Mutations in a helical minibinder against a cytosolic fatty-acid binding protein domain

The binder covers a surface of helices, strands and loops on a Plakobranchidae protein that contains a cytosolic fatty-acid binding domain. Aliphatic and aromatic side chains lie among polar and charged ones across this surface, and the binder, 83 residues long, meets it with three helices and their connecting loops. All structures described here, and all gains, losses and ties in binding, are computed estimates rather than measurements.

Target sequence: MEALHGKWKLDKSKNINVEEFLTAQGYPQDLVAQVSASEGTFEATPDNGKTRVVITSSGQPSTSHLVTLDEPFQLSTPEGIVLTCKCTLEGQGRFREHYSNAAQGVEFTTVREVKGKTMKTETTAKGGCMTQVFNKV

Starting binder sequence: SKKKSKKEKKEDEKEKKKLRKEIHDLMRKLFRAAKKKGIDPLDYAPELFLAVPGIGSPEAPVERLRSVIRTLERMIRRVEALQ

The predicted pose of the binder on its target:
């Protein structure tokens, strides 16, 4: 996970299908443009043999969790649904993140790839796929 | 664990459409409440990213949609209580 270390800022000019994806996930049309325009950061730091991931919106921390490759972990959603999460290495600087709760109809996958100072994500769920690009800061 | 009849599945889908509309209305209310308080409504978007995915899916159960509604109502109350 060392390739992910550092702080990365969303480059909204390279969004692909983000508004369509948010619509398919249930966001109202009149808010989709506002939500898709959010400032976002991804920060990964080593933390006692694990990797701490902090994802922010509008320049403030929004979530924080600890990740170890190939080890399942659990996240609780705000509505109290527990997601089983797993991050696996697919190649140099390329990671697959799987999130699921089949009983609740939740499943999505993010592929995250670092090339130099650019990090590209592709998030797939039922209803579509979106692409986001982050630049290291 | 009982299989749902065709009539029960149709009633479930009708209820889900109603609940999805309510979810959309509550999301708009949350964003308005945050804006009225001078709070960036996008500070709540990451929490919604975990709550909202797949609510349009036929596989999402009615109870999940109701849980999303309760979560949005709590978030709105939290925002409205801010000084």
């Amino acid at each position: 996970m060392e390739a992910l270390h550092g702080k990365w800022k969303l480059d909204k000019s390279k969004n692909i299908n983000v508004e369509e994806f948010l619509t398919a996930q249930g966001y109202p049309q009149d808010l989709v443009a506002q939500v898709s325009a959010s400032e976002g950061t991804f920060e990964a730091t080593p933390d006692n043999g694990k990797t701490r991931v902090v994802i922010t919106s509008s320049g403030q921390p929004s979530t924080s969790h600890l990740v170890t490759l190939d080890e399942p972990f659990q996240l609780s959603t705000p509505e109290g649904i527990v997601l089983t999460c797993k991050c696996t290495l697919e190649g140099q600087g390329r990671f697959r993140e799987h999130y699921s709760n089949a009983a609740q109809g939740v499943e999505f996958t993010t592929v995250r790839e670092v090339k130099g100072k650019t990090m590209k994500t592709e998030t797939t769920a039922k209803g579509g796929c979106m692409t986001q690009v982050f630049n290291k800061v | 664990s009982k299989k749902k009849s065709k009539k029960e599945k149709k009633e479930d889908e009708k209820e889900k459409k109603k609940l999805r509309k309510e979810i959309h209305d509550l999301m708009r209310k949350l964003f308005r409440a945050a804006k009225k308080k001078g709070i960036d409504p996008l500070d709540y978007a990451p929490e919604l990213f975990l709550a909202v995915p797949g609510i349009g899916s036929p596989e999402a159960p009615v109870e999940r949609l109701r849980s999303v509604i309760r979560t949005l109502e709590r978030m709105i109350r939290r925002v409205e209580a801010l000084q």

Each round mutates the baseline, meaning the best binder so far, and is judged against it.

In round 1, the Pro61Met and Val68Ala variant is predicted to be a far weaker binder than the baseline. In the starting binder, Pro61 lies in the loop before helix 3 and rests on target Gln104, while Val68 in helix 3 meets target Glu79. The variant cannot be placed reliably on the target. A looser loop or lost packing could be responsible.

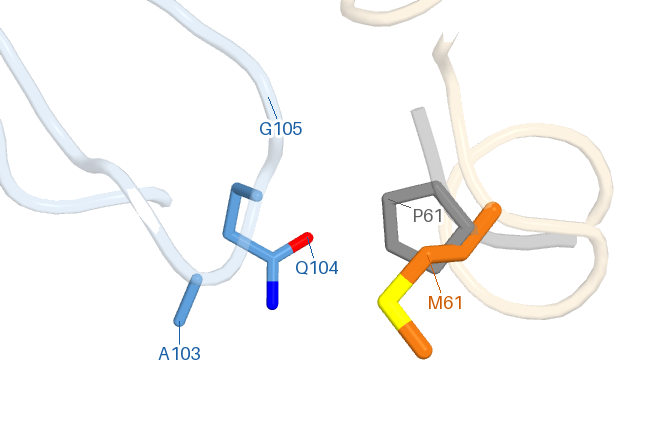
Pro61Met overlaid on the baseline pose near target Ala103, Gln104 and Gly105, with the old side chain gray, the new one orange and target residues blue. The close-ups each come from a single predicted structure, whose polar contacts are dashed; some don't hold up in repeat predictions, and the text doesn't count them.

In round 2, the Arg28Lys and Pro61His form is expected to grip the target far less tightly. Binder Arg28, in helix 1, forms a salt bridge with target Asp30 and lies against target Leu31. Lysine keeps the charge, and this is a second loss involving binder Pro61, so the rigid proline may matter. However, neither mutation is tested alone, and no dependable complex emerges.

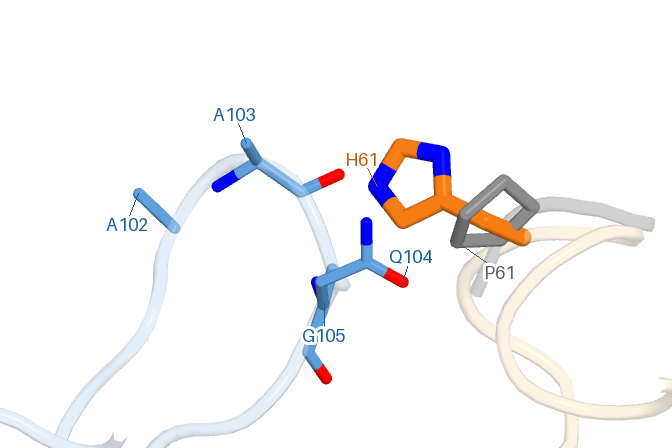
Pro61His overlaid on the baseline pose beside target Ala102 to Gly105.

In round 3, modeling suggests that Phe49His with Ala60Glu costs the binder much of its affinity. Binder Phe49, in helix 2, contacts target Leu22 and hydrogen-bonds through its backbone to target Tyr27, whereas binder loop residue Ala60 only grazes the surface. The variant's position is uncertain, but a polar histidine plausibly suits this hydrophobic site poorly. The added charge may also contribute.

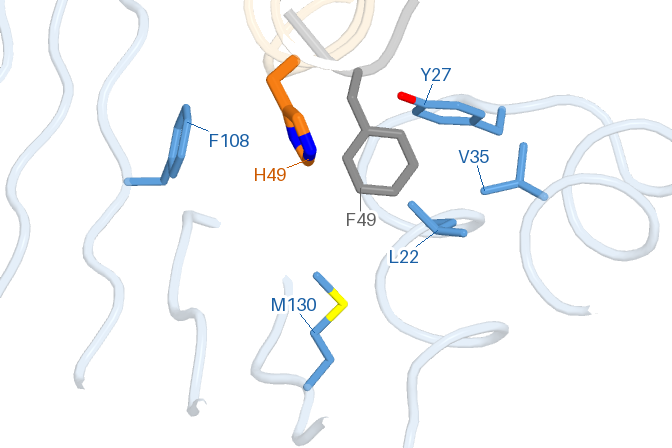
Phe49His among target Leu22, Tyr27, Val35, Phe108 and Met130.

In round 4, the Pro53Val variant is a stronger predicted binder than the baseline. The proline, in the loop after helix 2, hardly reaches target Gln25 and Val106. Valine settles against target Val106 and Phe108, and binder Phe49 also gains contact with that ring, although binder Val52 leaves target Gly26. The branched side chain appears to complete a small hydrophobic cluster. Pro53Val is carried forward.

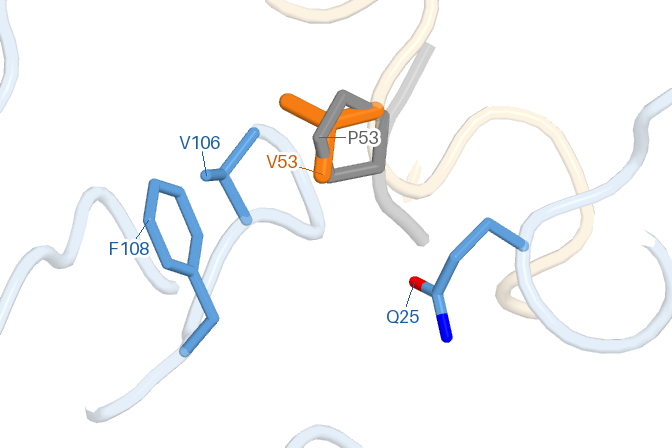
Pro53Val beside target Gln25, Val106 and Phe108.

In round 5, the Phe31Met and Pro58Tyr form is computed to hold the target far less tightly. Binder Phe31, in helix 1, covers target Leu31, Gln34 and Val35, while binder Pro58, in a loop, just brushes target Lys126. No convincing bound arrangement is found. Either losing the broad aromatic face or freeing the loop could account for this.

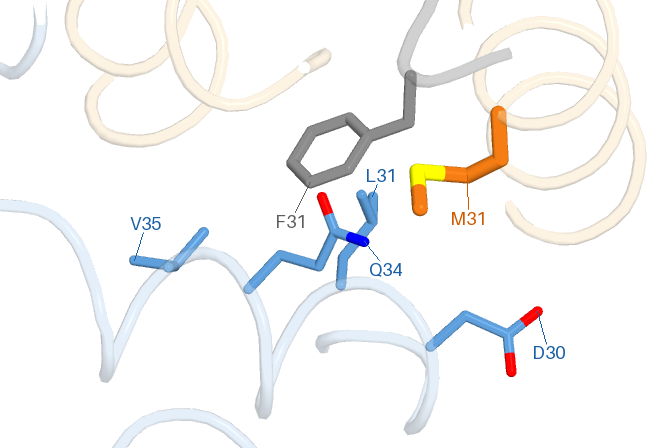
Phe31Met facing target Asp30, Leu31, Gln34 and Val35.

In round 6, the binder carrying Leu48Val and Val52Leu roughly retains its modeled affinity. In helix 2, binder position 48 moves from marginal to steady contact with target Tyr27, and position 52 stays against that ring. Contacts gained elsewhere may offset the separation of binder Phe49 from target Phe108. The aliphatic exchange seems tolerated, but it is not kept.

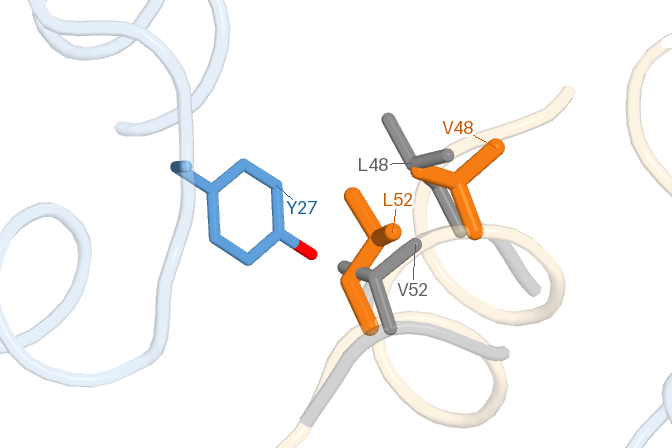
Leu48Val and Val52Leu around target Tyr27.

In round 7, the Gly54Glu variant is predicted to bind far more weakly than the baseline. Binder Gly54 sits in the loop after helix 2, lightly touching target Gln25 and Gly105. The variant has no trustworthy placement, so the cause must be inferred. The loop may need glycine's small size or backbone freedom, and a carboxylate could be repelled by nearby target Glu79.

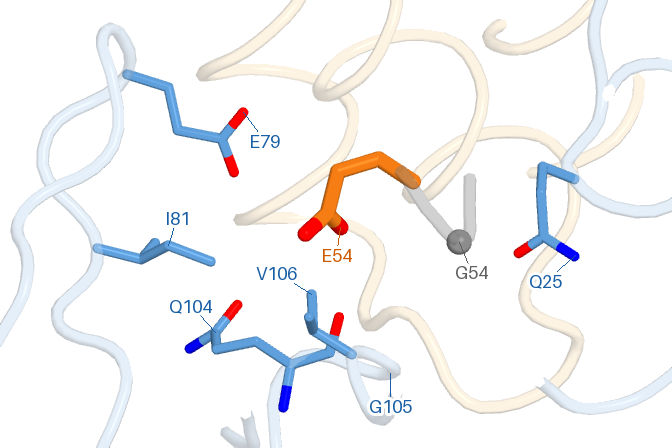
Gly54Glu overlaid on the baseline pose near target Gln25, Glu79, Ile81 and Gly105.

In round 8, the Leu42Met form is expected to grip the target about as tightly as the baseline. At the start of helix 2, methionine reproduces leucine's packing against target Gln34, Val35 and Ser38, along with its backbone hydrogen bond to target Ser57. A hydrophobic side chain of similar size apparently serves equally well. The baseline keeps leucine.

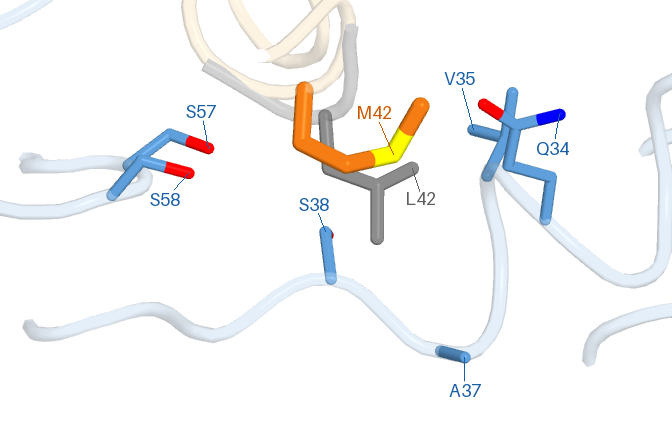
Leu42Met beside target Gln34, Val35, Ser38 and Ser57.

In round 9, modeling suggests that the binder gains affinity with Arg28Asn and Pro46Phe. In helix 2, binder Pro46 touches only target Ser57, whereas phenylalanine extends across target strand residues Ile55, Ser62 and Thr63 and hydrogen-bonds to Ser57 through its backbone. Binder Asn28 replaces the salt bridge to target Asp30 with a hydrogen bond. The wider aromatic packing is a plausible benefit, although the two effects are not separated. Both mutations enter the baseline, in which binder Glu47 now lies near the like-charged target Glu79.

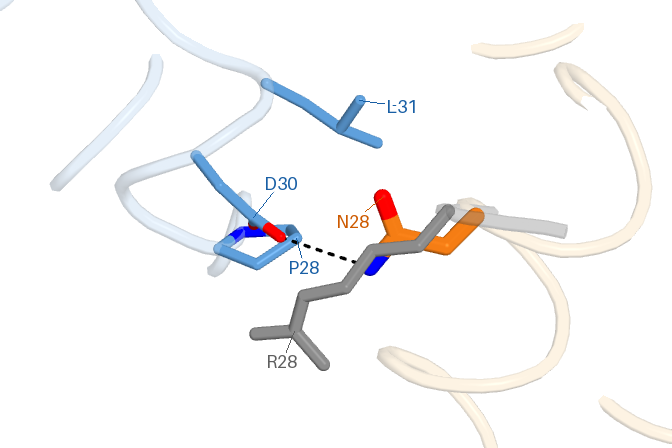
Arg28Asn beside target Pro28, Asp30 and Leu31.

In round 10, the Phe31Ile and Met75Phe variant is computed to be a far weaker binder. It removes the binder's ring from target Leu31, Gln34 and Val35, and adds a rigid ring in helix 3 where binder Met75 lies along target Glu79. Its docking is unresolved. The result agrees with round 5 in suggesting a preference for binder Phe31, without proving it.

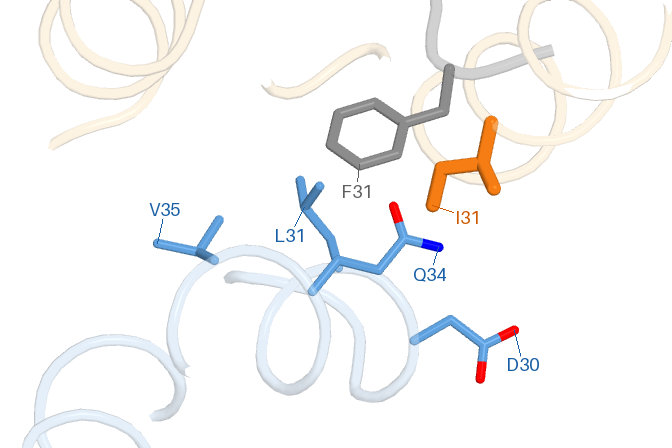
Phe31Ile facing target Asp30, Leu31, Gln34 and Val35.

In round 11, the Ala45Phe and Val52Phe form has a much looser predicted grip. In helix 2, binder Ala45 skims target Tyr27, Val35, Ser38 and Ser57, and binder Val52 leans on target Tyr27. No reliable complex is obtained. Light contact need not mean spare room, and either new ring may keep the helix from seating.

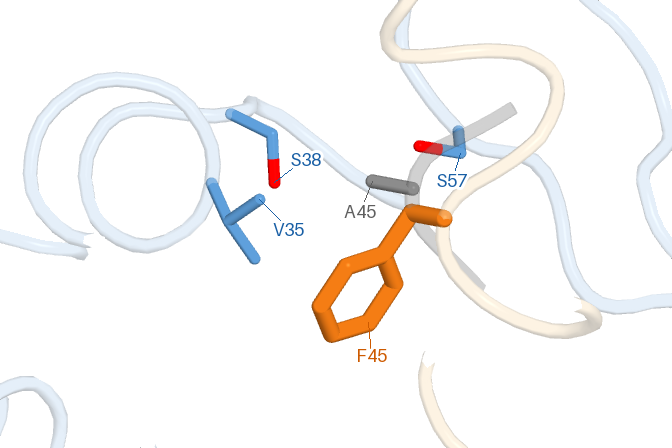
Ala45Phe near target Val35, Ser38 and Ser57.

In round 12, His24Arg with Leu42Ser brings a large loss of modeled affinity. Binder His24, in helix 1, hydrogen-bonds to the backbone of target Gly26 and rests on target Pro28, but arginine scarcely engages either. Binder Ser42 keeps contact with target Ser38 and loses target Gln34. Hydrogen bonds to target Asp30 and Ser58 also disappear, suggesting that the disturbance spreads beyond the mutated sites.

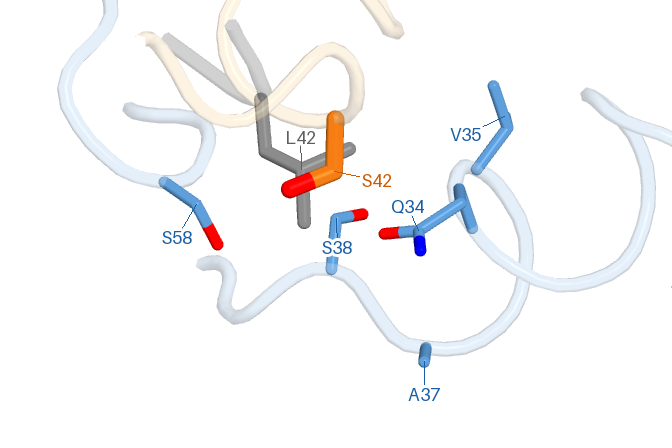
Leu42Ser beside target Gln34, Val35, Ser38 and Ser58.

In round 13, the Arg78Ala variant is predicted to be a much weaker binder. In the baseline, binder Arg78 reaches from helix 3 to form a salt bridge with target Glu79, while alanine makes no lasting contact. Binder Leu50 also parts from target Ile81, and new packing elsewhere on helix 2 does not compensate. This single mutation supports a role for positive charge opposite the acidic target loop.

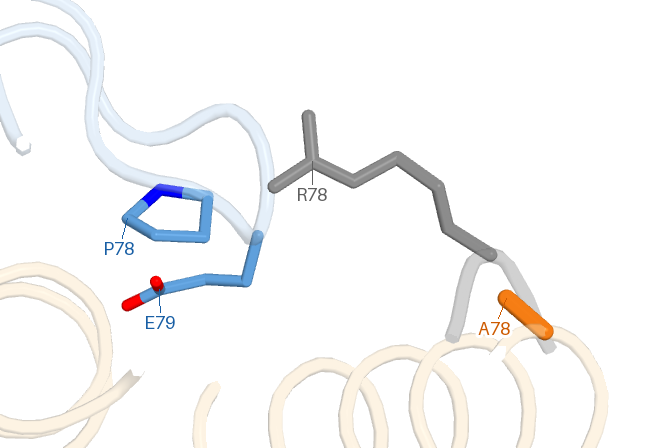
Arg78Ala opposite target Pro78 and Glu79.

In round 14, the Phe46Tyr and Leu50Gln form is expected to hold the target far less firmly. Binder Phe46 covers target Ile55, Ser62 and Thr63, and binder Leu50, a helical turn away, contacts target Ile81 and Phe108. The variant's binding mode is unclear. Both mutations add polar groups, which are probably costly to bury without hydrogen-bond partners.

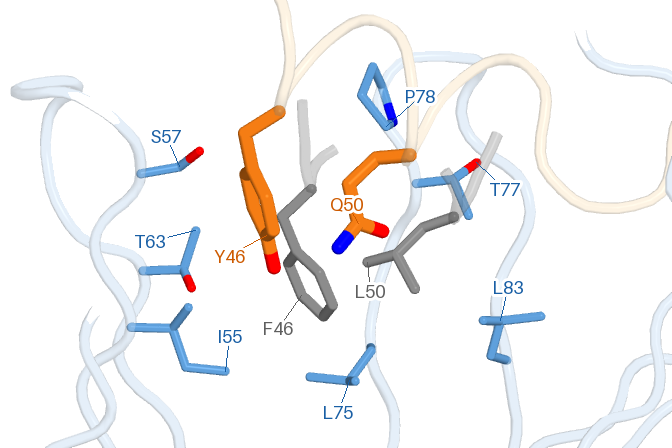
Phe46Tyr and Leu50Gln near target Ile55, Thr63, Leu75, Pro78 and Leu83.

In round 15, modeling indicates a steep fall in affinity with Leu42Glu and Glu47Ser. Binder Leu42 lies against target Gln34 and Ser38, while binder Glu47, also in helix 2, hydrogen-bonds to target Thr77 close to target Glu79. The variant finds no well-defined position. As in round 12, a polar replacement for the leucine may be harmful, though the serine's part is unknown.

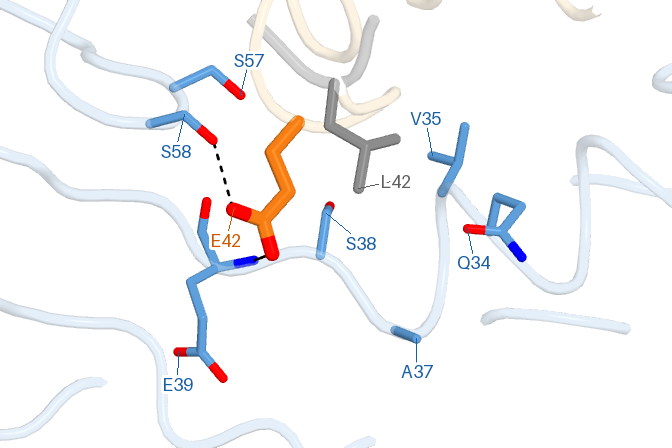
Leu42Glu near target Gln34, Val35, Ser38 and Glu39.

In round 16, the Asn28Arg and Glu47Gln variant is predicted to be a far stronger binder than the baseline. Restored binder Arg28 recovers its salt bridge with target Asp30 and lies across target Pro28 and Leu31. Binder Gln47 gives up the hydrogen bond to target Thr77 and makes only glancing contact, but no longer sets a negative charge beside target Glu79. Both changes plausibly improve the electrostatic match, and both are kept.

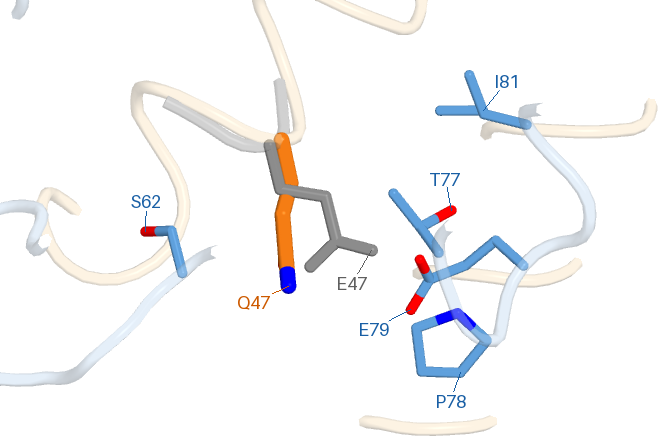
Glu47Gln near target Ser62, Thr77, Pro78, Glu79 and Ile81.

The round 16 design is the best overall and is predicted to bind far better than the start. It carries Pro46Phe, Glu47Gln and Pro53Val, with binder position 28 back at its original arginine.

Final binder sequence: SKKKSKKEKKEDEKEKKKLRKEIHDLMRKLFRAAKKKGIDPLDYAFQLFLAVVGIGSPEAPVERLRSVIRTLERMIRRVEALQ

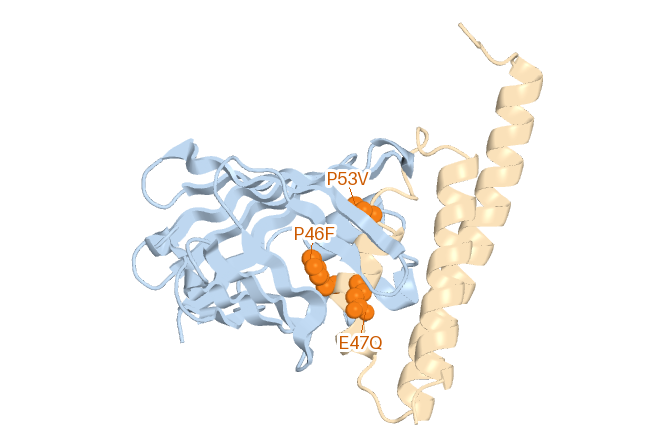
The final complex, with the target pale blue, the binder pale orange and side chains that differ from the start shown as orange spheres.

The predictions favor a hydrophobic center built on helix 2 and the following loop. Binder Phe46 lies over target Ile55, binder Phe49 meets target Phe21 and Phe108, and binder Leu50 and Val53 join it around that second ring. Of these, only Val53 has its benefit shown in isolation. Binder position 42 accepts leucine or methionine, and positions 48 and 52 tolerate exchanging leucine and valine beside target Tyr27. On helix 1, paired mutations tentatively support aromatic Phe31 and hydrogen-bonding His24.

Around this center, the predictions favor complementary charge, with binder Arg28 facing target Asp30, binder Arg78 facing target Glu79, and a neutral glutamine at binder position 47. The clearest changes to avoid are Gly54Glu and Arg78Ala. With less certainty, because the mutations come in pairs, the predictions also disfavor more polar side chains at binder positions 42, 46, 49 and 50, bulky rings at 45 and 52, and replacement of binder Pro61.